Mutations in an antibody Fv modelled against a DUF2442 protein

An arginine projected from a helical stretch of the target, a DUF2442 domain-containing protein from Eubacteriales, placing a positive charge among the leucine, proline and cysteine side chains of the site. A script mutated an antibody Fv directed at this site, making each step on the current lead and comparing the result with it. All structures and binding effects described here were predicted by computation, and none was measured.

Target sequence: MAFRRDPSYNEGTADLFSPGKGETTVNRTYIAAVEPLDDHVLLIDFVSGSRLLLDMKPYLGRLRFRPLCDEQVWRRAVTNGIFVRFDNVELSHDELLTMAETGL

Starting Fv: VH: QVQLVQSGAEVKKPGASVKVSCKGSGYTFTSYWMHWVRQAPGQRLEWIGEIKPKYGIAYYNQKFKGRVTLTVDISASTAYMELSSLRSEDTAVYYCARATIRGDQVGALDVWGQGTLVTVSS VL: DVVMTQSPLSLPVTPGEPASISCRSSQSLLDDDGNTYLNWYLQKPGQSPQLLIYGVSNRFSGVPDRFSGSGSGTDFTLKISRVEAEDVGVYYCMQHTQLPPTFGQGTKVEIK

The predicted pose of the binder on its target:
Amino acid sequence: MAFRRDPSYNEGTADLFSPGKGETTVNRTYIAAVEPLDDHVLLIDFVSGSRLLLDMKPYLGRLRFRPLCDEQVWRRAVTNGIFVRFDNVELSHDELLTMAETGL
Amino acid sequence: QVQLVQSGAEVKKPGASVKVSCKGSGYTFTSYWMHWVRQAPGQRLEWIGEIKPKYGIAYYNQKFKGRVTLTVDISASTAYMELSSLRSEDTAVYYCARATIRGDQVGALDVWGQGTLVTVSS
Amino acid sequence: DVVMTQSPLSLPVTPGEPASISCRSSQSLLDDDGNTYLNWYLQKPGQSPQLLIYGVSNRFSGVPDRFSGSGSGTDFTLKISRVEAEDVGVYYCMQHTQLPPTFGQGTKVEIK
Repeated sequence: MAFRRDPSYNEGTADLFSPGKGETTVNRTYIAAVEPLDDHVLLIDFVSGSRLLLDMKPYLGRLRFRPLCDEQVWRRAVTNGIFVRFDNVELSHDELLTMAETGL
Repeated sequence: QVQLVQSGAEVKKPGASVKVSCKGSGYTFTSYWMHWVRQAPGQRLEWIGEIKPKYGIAYYNQKFKGRVTLTVDISASTAYMELSSLRSEDTAVYYCARATIRGDQVGALDVWGQGTLVTVSS
Repeated sequence: DVVMTQSPLSLPVTPGEPASISCRSSQSLLDDDGNTYLNWYLQKPGQSPQLLIYGVSNRFSGVPDRFSGSGSGTDFTLKISRVEAEDVGVYYCMQHTQLPPTFGQGTKVEIK
């Protein structure tokens, strides 16, 4: 997937559900692109067209996410449409939405 | 090659403040959390707090609430711990320690400073 | 705070013989992410602590294979299969699953 840069700060996810017409054997993707910005802000473009700027700084205190403190690990953000991954640190679509909704 | 070097021993009177420095070298200072841990004579190790140098985000043990301030000087690759309103029970060796950020080792204190003896005597 | 309790607090050993140190926590150290943040440190006489074991059972770089860690939940053990003279010092377990991180009382290992 190609990464894109065009953040929409504090919007969160607006498109709650878009069921496809095909139903079986298709793995749905939710994440179109990610971009690791400066100051540990993650830009996420969803397949729905929604955009999210997620401030990851509050989560850097969690042991799970401390590897993101390495700038080289941070900059390696990629997505397969289902997860965002920074080397061995993975975030699911559901986790990203939860972070956006609770600020946790 | 990774090294943490602390400031020298201090003798203080009760009620004073002390500021211990910890200079890091041989690694990317801003990427790693710096911890502070103390050890009073004959006592167990006690965690004081931690700071993320890049953002200045610090967490403190509530036991020291209001008396400890952790800071950094990024340009000098140096962390500081300031403890105020000193009491005799604050007599201890104070250590800085770097927490690894490798995924399989994360949070482990992999490099320690040499320690700084702070003596509080009336 | 999570209370970490070590036993024994003093462990005199004969060189070449095994040693075992117990560490128990007042609550489970299993985190929601599936990891257990339990570490072991050795403080040799006159030195700063040094990391031996991280994540219950993983030896830190350069730590001899005579050191091994095990356990889960609230009960953890450090074993030294054959104690050497250089192994003397105080051993601490530490939990980092819950804030604040806390240490055990220490187990002083010495040659008898």

Residues were numbered sequentially along each chain, not by an antibody scheme. H: and L: mark the binder's heavy and light chains, and target residues have no prefix.

Step 1 combined H:K52L in CDR-H2 with L:D33S in CDR-L1. The lysine had rested against C69, and the aspartate had grazed R64. The pair was predicted to be strongly advantageous and was carried forward. H:L52 reached both L60 and C69, L:S33 remained at the edge of R64, and H:W33 gained a hydrogen bond to the L60 backbone. Leucine plausibly suited this nonpolar patch better than a charged side chain, although neither mutation was tested alone.

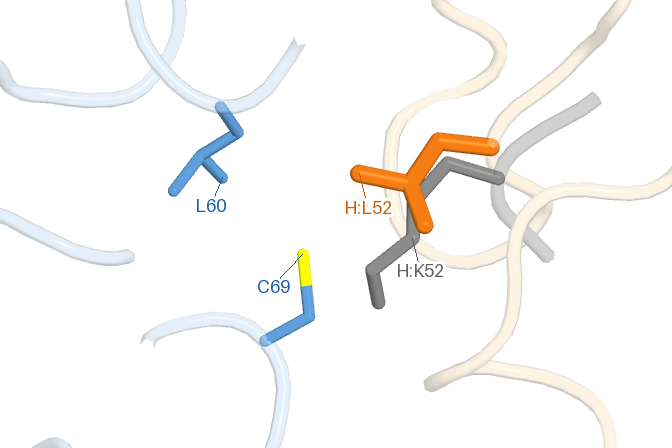
H:K52L beside L60 and C69, with the old side chain gray, the new one orange and target residues blue. Each close-up shows one of several predicted models, with close polar atoms joined by dashes; the text counts only contacts that most of the models share.

Step 2 introduced H:I101W in CDR-H3, where isoleucine had contacted R66, C69 and D70. It was predicted to be severely damaging. Tryptophan kept R66 and D70 but exchanged C69 for P67, while H:V106 gained contact with R66. The large ring may have fitted poorly beside C69.

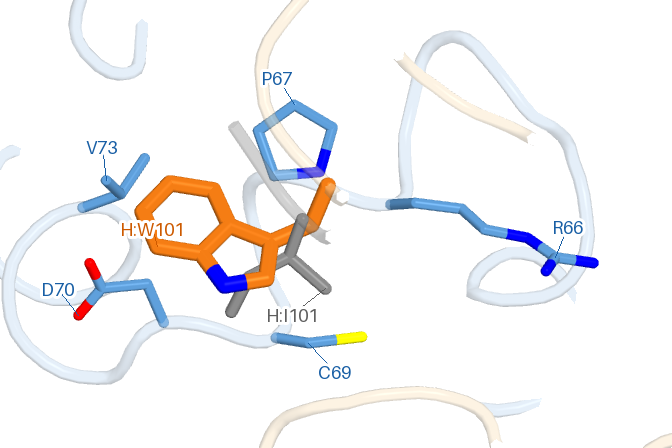
H:I101W with R66, P67, C69, D70 and V73.

Step 3 paired H:E50Q with H:L52G in CDR-H2. The glutamate had formed a salt bridge with R66, and the leucine had covered L60 and C69. Together they were predicted to be highly damaging, and the Fv could not be placed reliably. Losing the charge pair, the nonpolar packing or both could account for this.

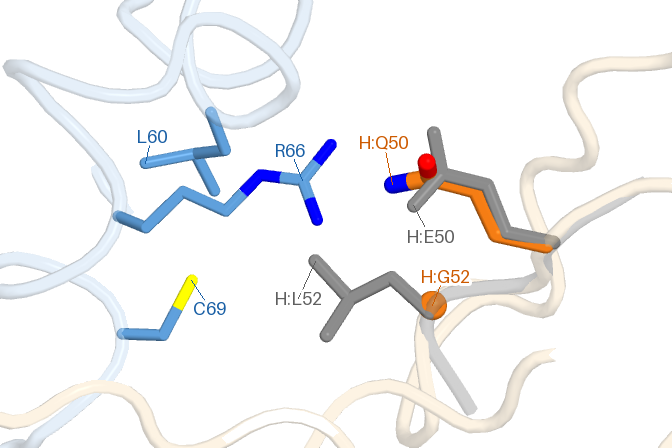
H:E50Q and H:L52G laid onto the earlier pose, with L60, R66 and C69.

In step 4, H:S31H replaced a CDR-H1 serine that had hydrogen-bonded to the C69 backbone. This was predicted to be damaging. Histidine lay against C69 and D70 without that bond, suggesting that added surface did not compensate for a well-placed polar contact.

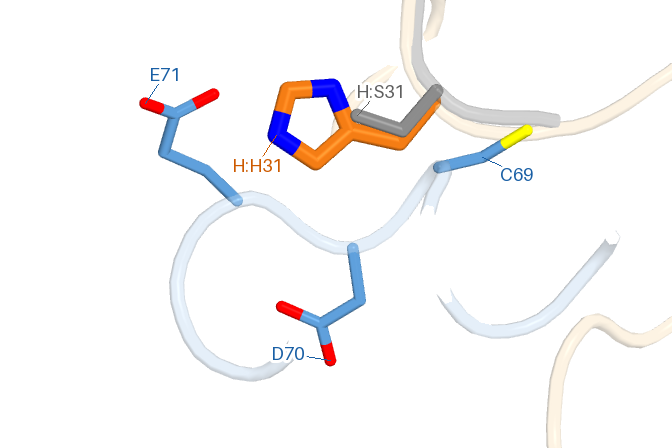
H:S31H with C69, D70 and E71.

Step 5 tested H:W33V in CDR-H1. The tryptophan had spanned L60, G61 and R66 and bonded to the L60 backbone. Valine was predicted to be very damaging, and it reached only R66. H:L52 picked up R66, and H:Y59 gained P58 and a hydrogen bond to the K57 backbone. However, H:S31 lost its bond to C69, H:K54 its salt bridge with E71, and H:Y55 its contact with D39. The indole ring probably helped position the surrounding interface.

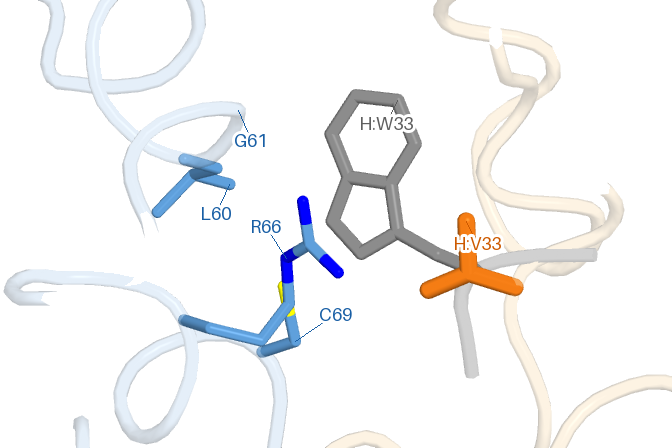
H:W33V with L60, G61, R66 and C69.

Step 6 made H:Y55R in CDR-H2, where tyrosine had nestled among D39, H40, K57 and L60 and hydrogen-bonded to H40. The mutation was predicted to be severely damaging and left no dependable model of the complex. A flexible cation was probably a poor substitute for the ring, particularly near the positive K57.

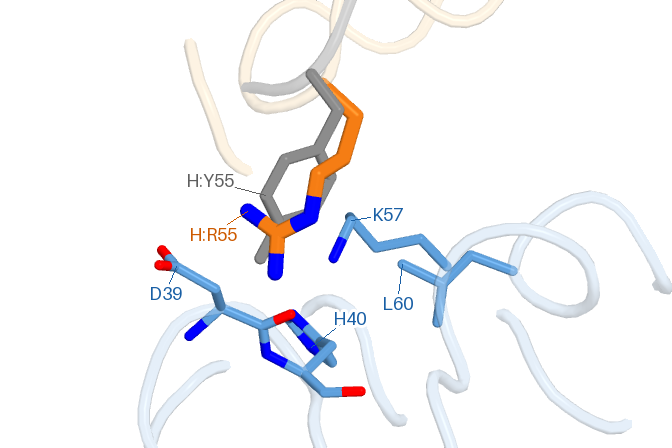
H:Y55R laid onto the earlier pose, with D39, H40, K57 and L60.

Step 7 joined L:Y37N in CDR-L1 with L:H96G in CDR-L3. Both original rings had leaned on L63. Their joint replacement was predicted to be highly damaging, and the binding orientation became uncertain. The smaller residues may have left that hydrophobic side chain uncovered.

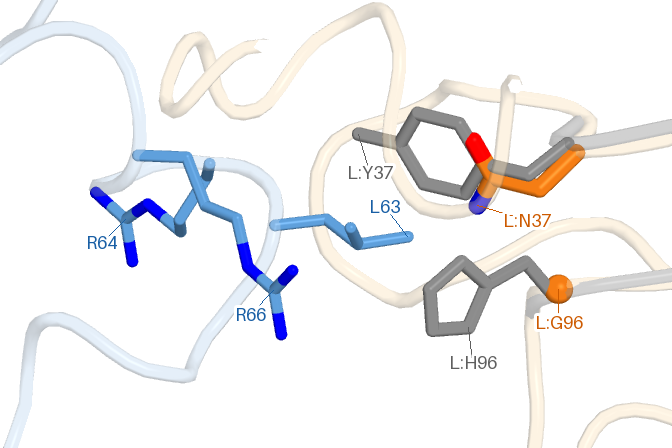
L:Y37N and L:H96G laid onto the earlier pose, with L63, R64 and R66.

In step 8, H:G103T changed a CDR-H3 glycine that had only brushed P67. Threonine was predicted to be damaging, despite a new contact with N88. The loop may have depended on the small size or backbone freedom of glycine.

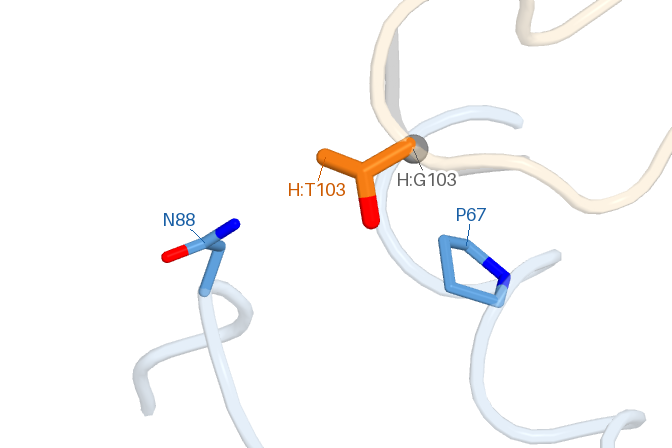
H:G103T with P67 and N88.

Step 9 combined H:A99F and H:G107K in CDR-H3, at positions that had lightly touched R66 and L63, respectively. The variant was predicted to be very damaging and gave no trustworthy pose. Large side chains at either position may have crowded the loop.

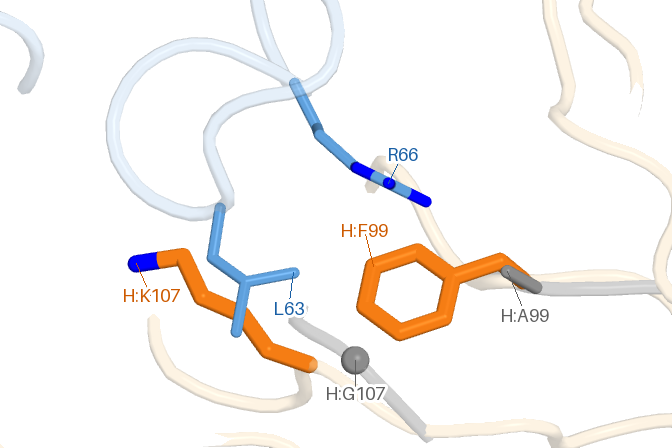
H:A99F and H:G107K with L63 and R66.

Step 10 paired H:A99V with H:G103Y, where alanine had skimmed R66 and glycine P67. These mutations were predicted to be damaging. Valine still scarcely reached R66, tyrosine met N88, and H:I101 lost C69. A shift in CDR-H3 was a possible cause, but could not be assigned to either mutation.

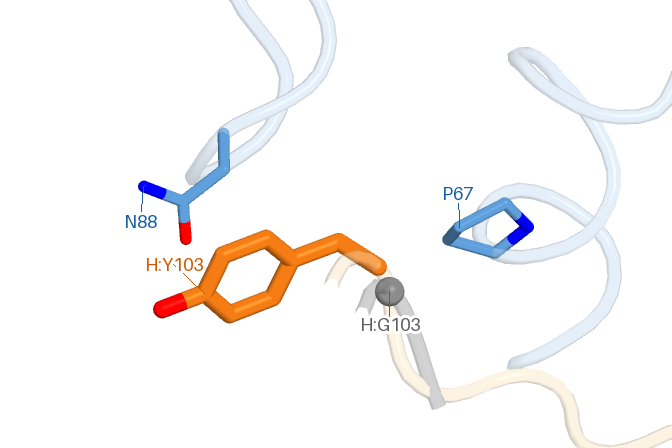
H:G103Y with P67 and N88.

Step 11 introduced H:S31Y and H:L52I. The serine had bonded to the C69 backbone, and the leucine had contacted L60 and C69. This combination was predicted to be severely damaging, with no well-defined complex. A bulky ring and a side chain branched nearer the backbone could each have disturbed the fit around C69.

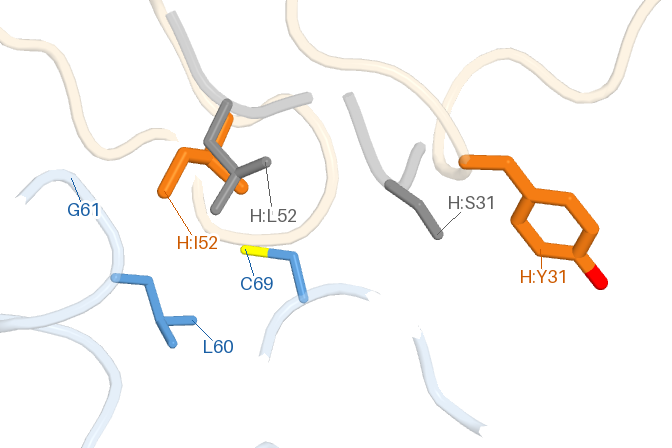
H:S31Y and H:L52I with L60, G61 and C69.

Step 12 applied H:I101L to the isoleucine lying against R66, C69 and D70. The exchange was predicted to be tolerated, with essentially no change, and was not retained. Leucine kept C69 and D70 but gave up R66, which H:V106 picked up. Similar size and aliphatic character probably preserved the fit.

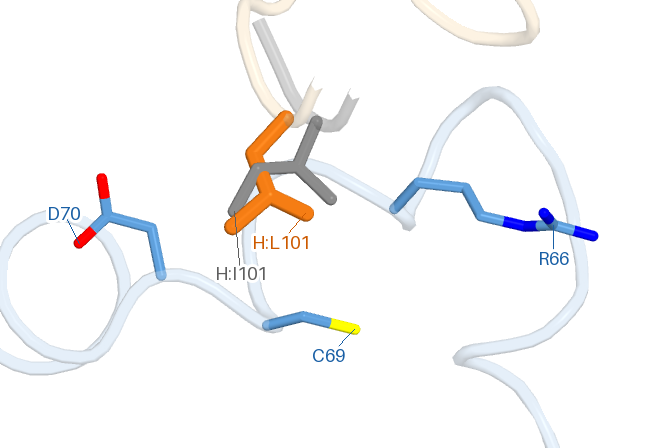
H:I101L with R66, C69 and D70.

Step 13 combined H:G103E and L:S33T, whose original residues had marginal contact with P67 and R64, respectively. The pair was predicted to be highly damaging. Glutamate touched and hydrogen-bonded to N88, while threonine made no persistent target contact. Losing the glycine may again have been costly, although the share of L:S33T remained unknown.

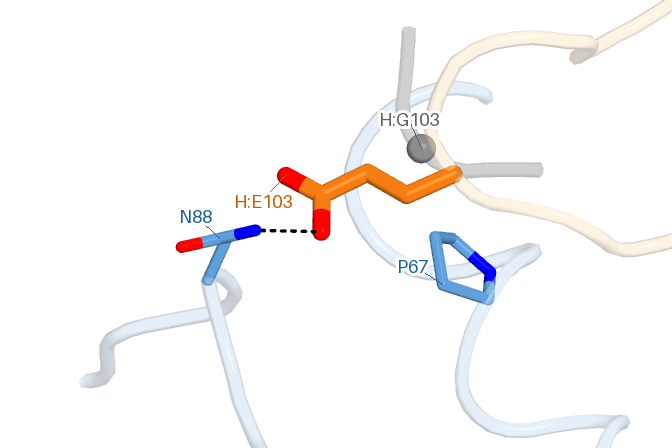
H:G103E with P67 and N88.

In step 14, H:W33L replaced the tryptophan that had covered L60, G61 and R66 and bonded to the L60 backbone. Leucine was predicted to be very damaging, and no reliable placement emerged. As with valine, hydrophobicity apparently could not substitute for a broad ring bearing a hydrogen-bond donor.

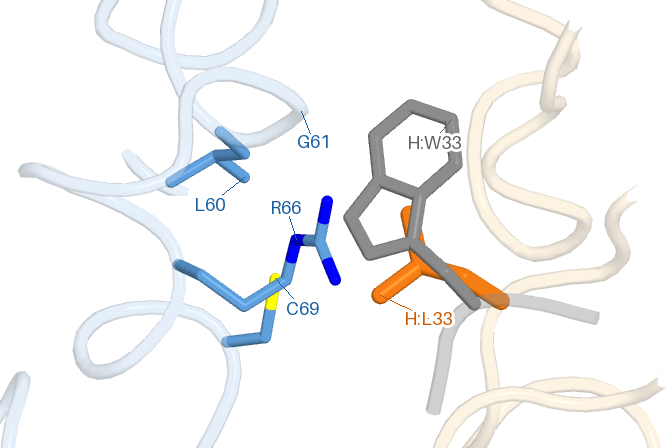
H:W33L with L60, G61, R66 and C69.

Step 15 tested H:Y59Q in CDR-H2, where tyrosine had rested on G61. Glutamine was predicted to be advantageous, and the variant became the current lead. The new side chain only grazed G61 and R66, so the contacts did not explain the gain.

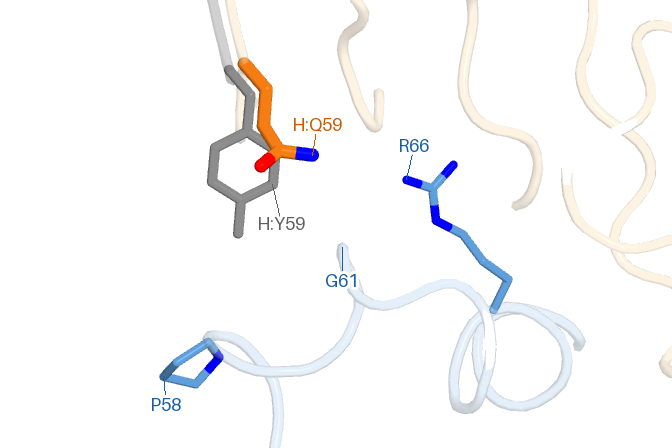
H:Y59Q with P58, G61 and R66.

Step 16 paired H:Y55E with H:V106K. The tyrosine had engaged D39, H40, K57 and L60, and the CDR-H3 valine had lain against L63, R66 and P67. The mutations were predicted to be severely damaging and left the pose unresolved. Besides disrupting packing, they may have brought like charges together, with glutamate near D39 and lysine near R66.

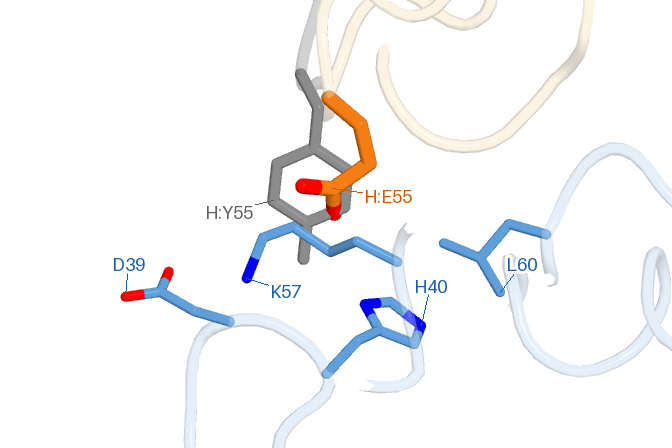
H:Y55E laid onto the earlier pose, with D39, H40, K57 and L60.

Step 17 made H:R102G and L:Y37D. The CDR-H3 arginine had lacked a lasting target contact, whereas the tyrosine had touched L63. This pair was predicted to be damaging. Glycine likewise found no steady partner, and aspartate still met L63. A carboxylate probably suited that leucine poorly, though a loosened CDR-H3 could also have contributed.

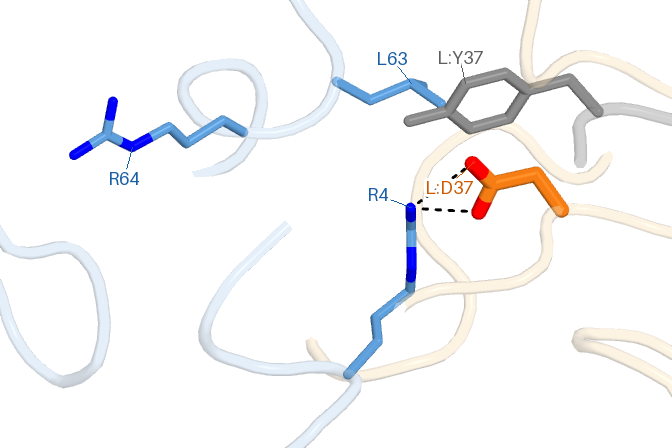
L:Y37D with R4, L63 and R64.

Step 18 combined H:E50Y with H:G107L. The glutamate had formed the salt bridge with R66, and the glycine had brushed L63. Their replacement was predicted to be highly damaging, and the complex could not be modelled with confidence. Loss of the counter-charge and crowding by larger side chains were both plausible causes.

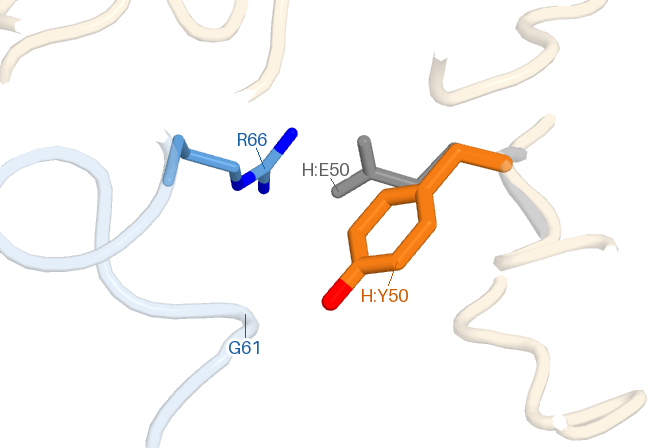
H:E50Y laid onto the earlier pose, with G61 and R66.

The best design overall came from step 15 and carried H:K52L, H:Y59Q and L:D33S. Together these were predicted to be strongly advantageous relative to the start, with moderate confidence in the modelled interface.

Final Fv: VH: QVQLVQSGAEVKKPGASVKVSCKGSGYTFTSYWMHWVRQAPGQRLEWIGEILPKYGIAQYNQKFKGRVTLTVDISASTAYMELSSLRSEDTAVYYCARATIRGDQVGALDVWGQGTLVTVSS VL: DVVMTQSPLSLPVTPGEPASISCRSSQSLLDDSGNTYLNWYLQKPGQSPQLLIYGVSNRFSGVPDRFSGSGSGTDFTLKISRVEAEDVGVYYCMQHTQLPPTFGQGTKVEIK

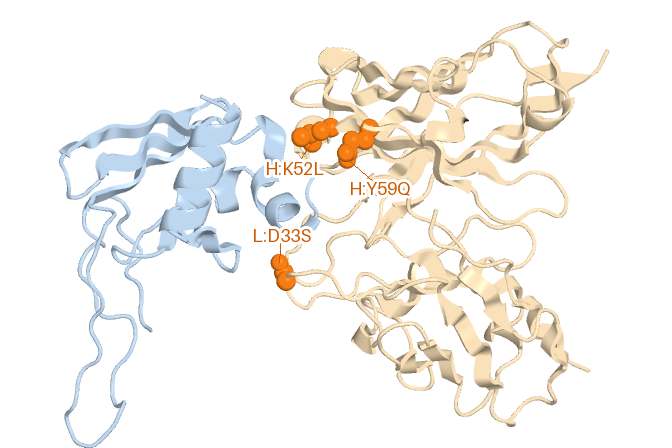
The final complex, with the target pale blue, the binder pale orange and the side chains from H:K52L, H:Y59Q and L:D33S as orange spheres.

For this target, the predictions most clearly favored aromatic side chains able to hydrogen-bond at H:W33, across L60, G61 and R66, and at H:Y55, beside H40. They also favored a small polar H:S31 at the C69 backbone, isoleucine or leucine at H:101, glycine at H:103, and glutamine over tyrosine at H:59. Evidence from paired mutations was less direct, but supported an acidic H:E50 opposite R66, nonpolar H:L52 and H:V106, the rings of L:Y37 and L:H96 around L63, and serine at L:33. H:K54 supplied a salt bridge to E71 but was never mutated. The predictions argued against replacing the central rings, putting charges on nonpolar contacts, and enlarging H:A99, H:G103 or H:G107, even where a larger residue reached N88.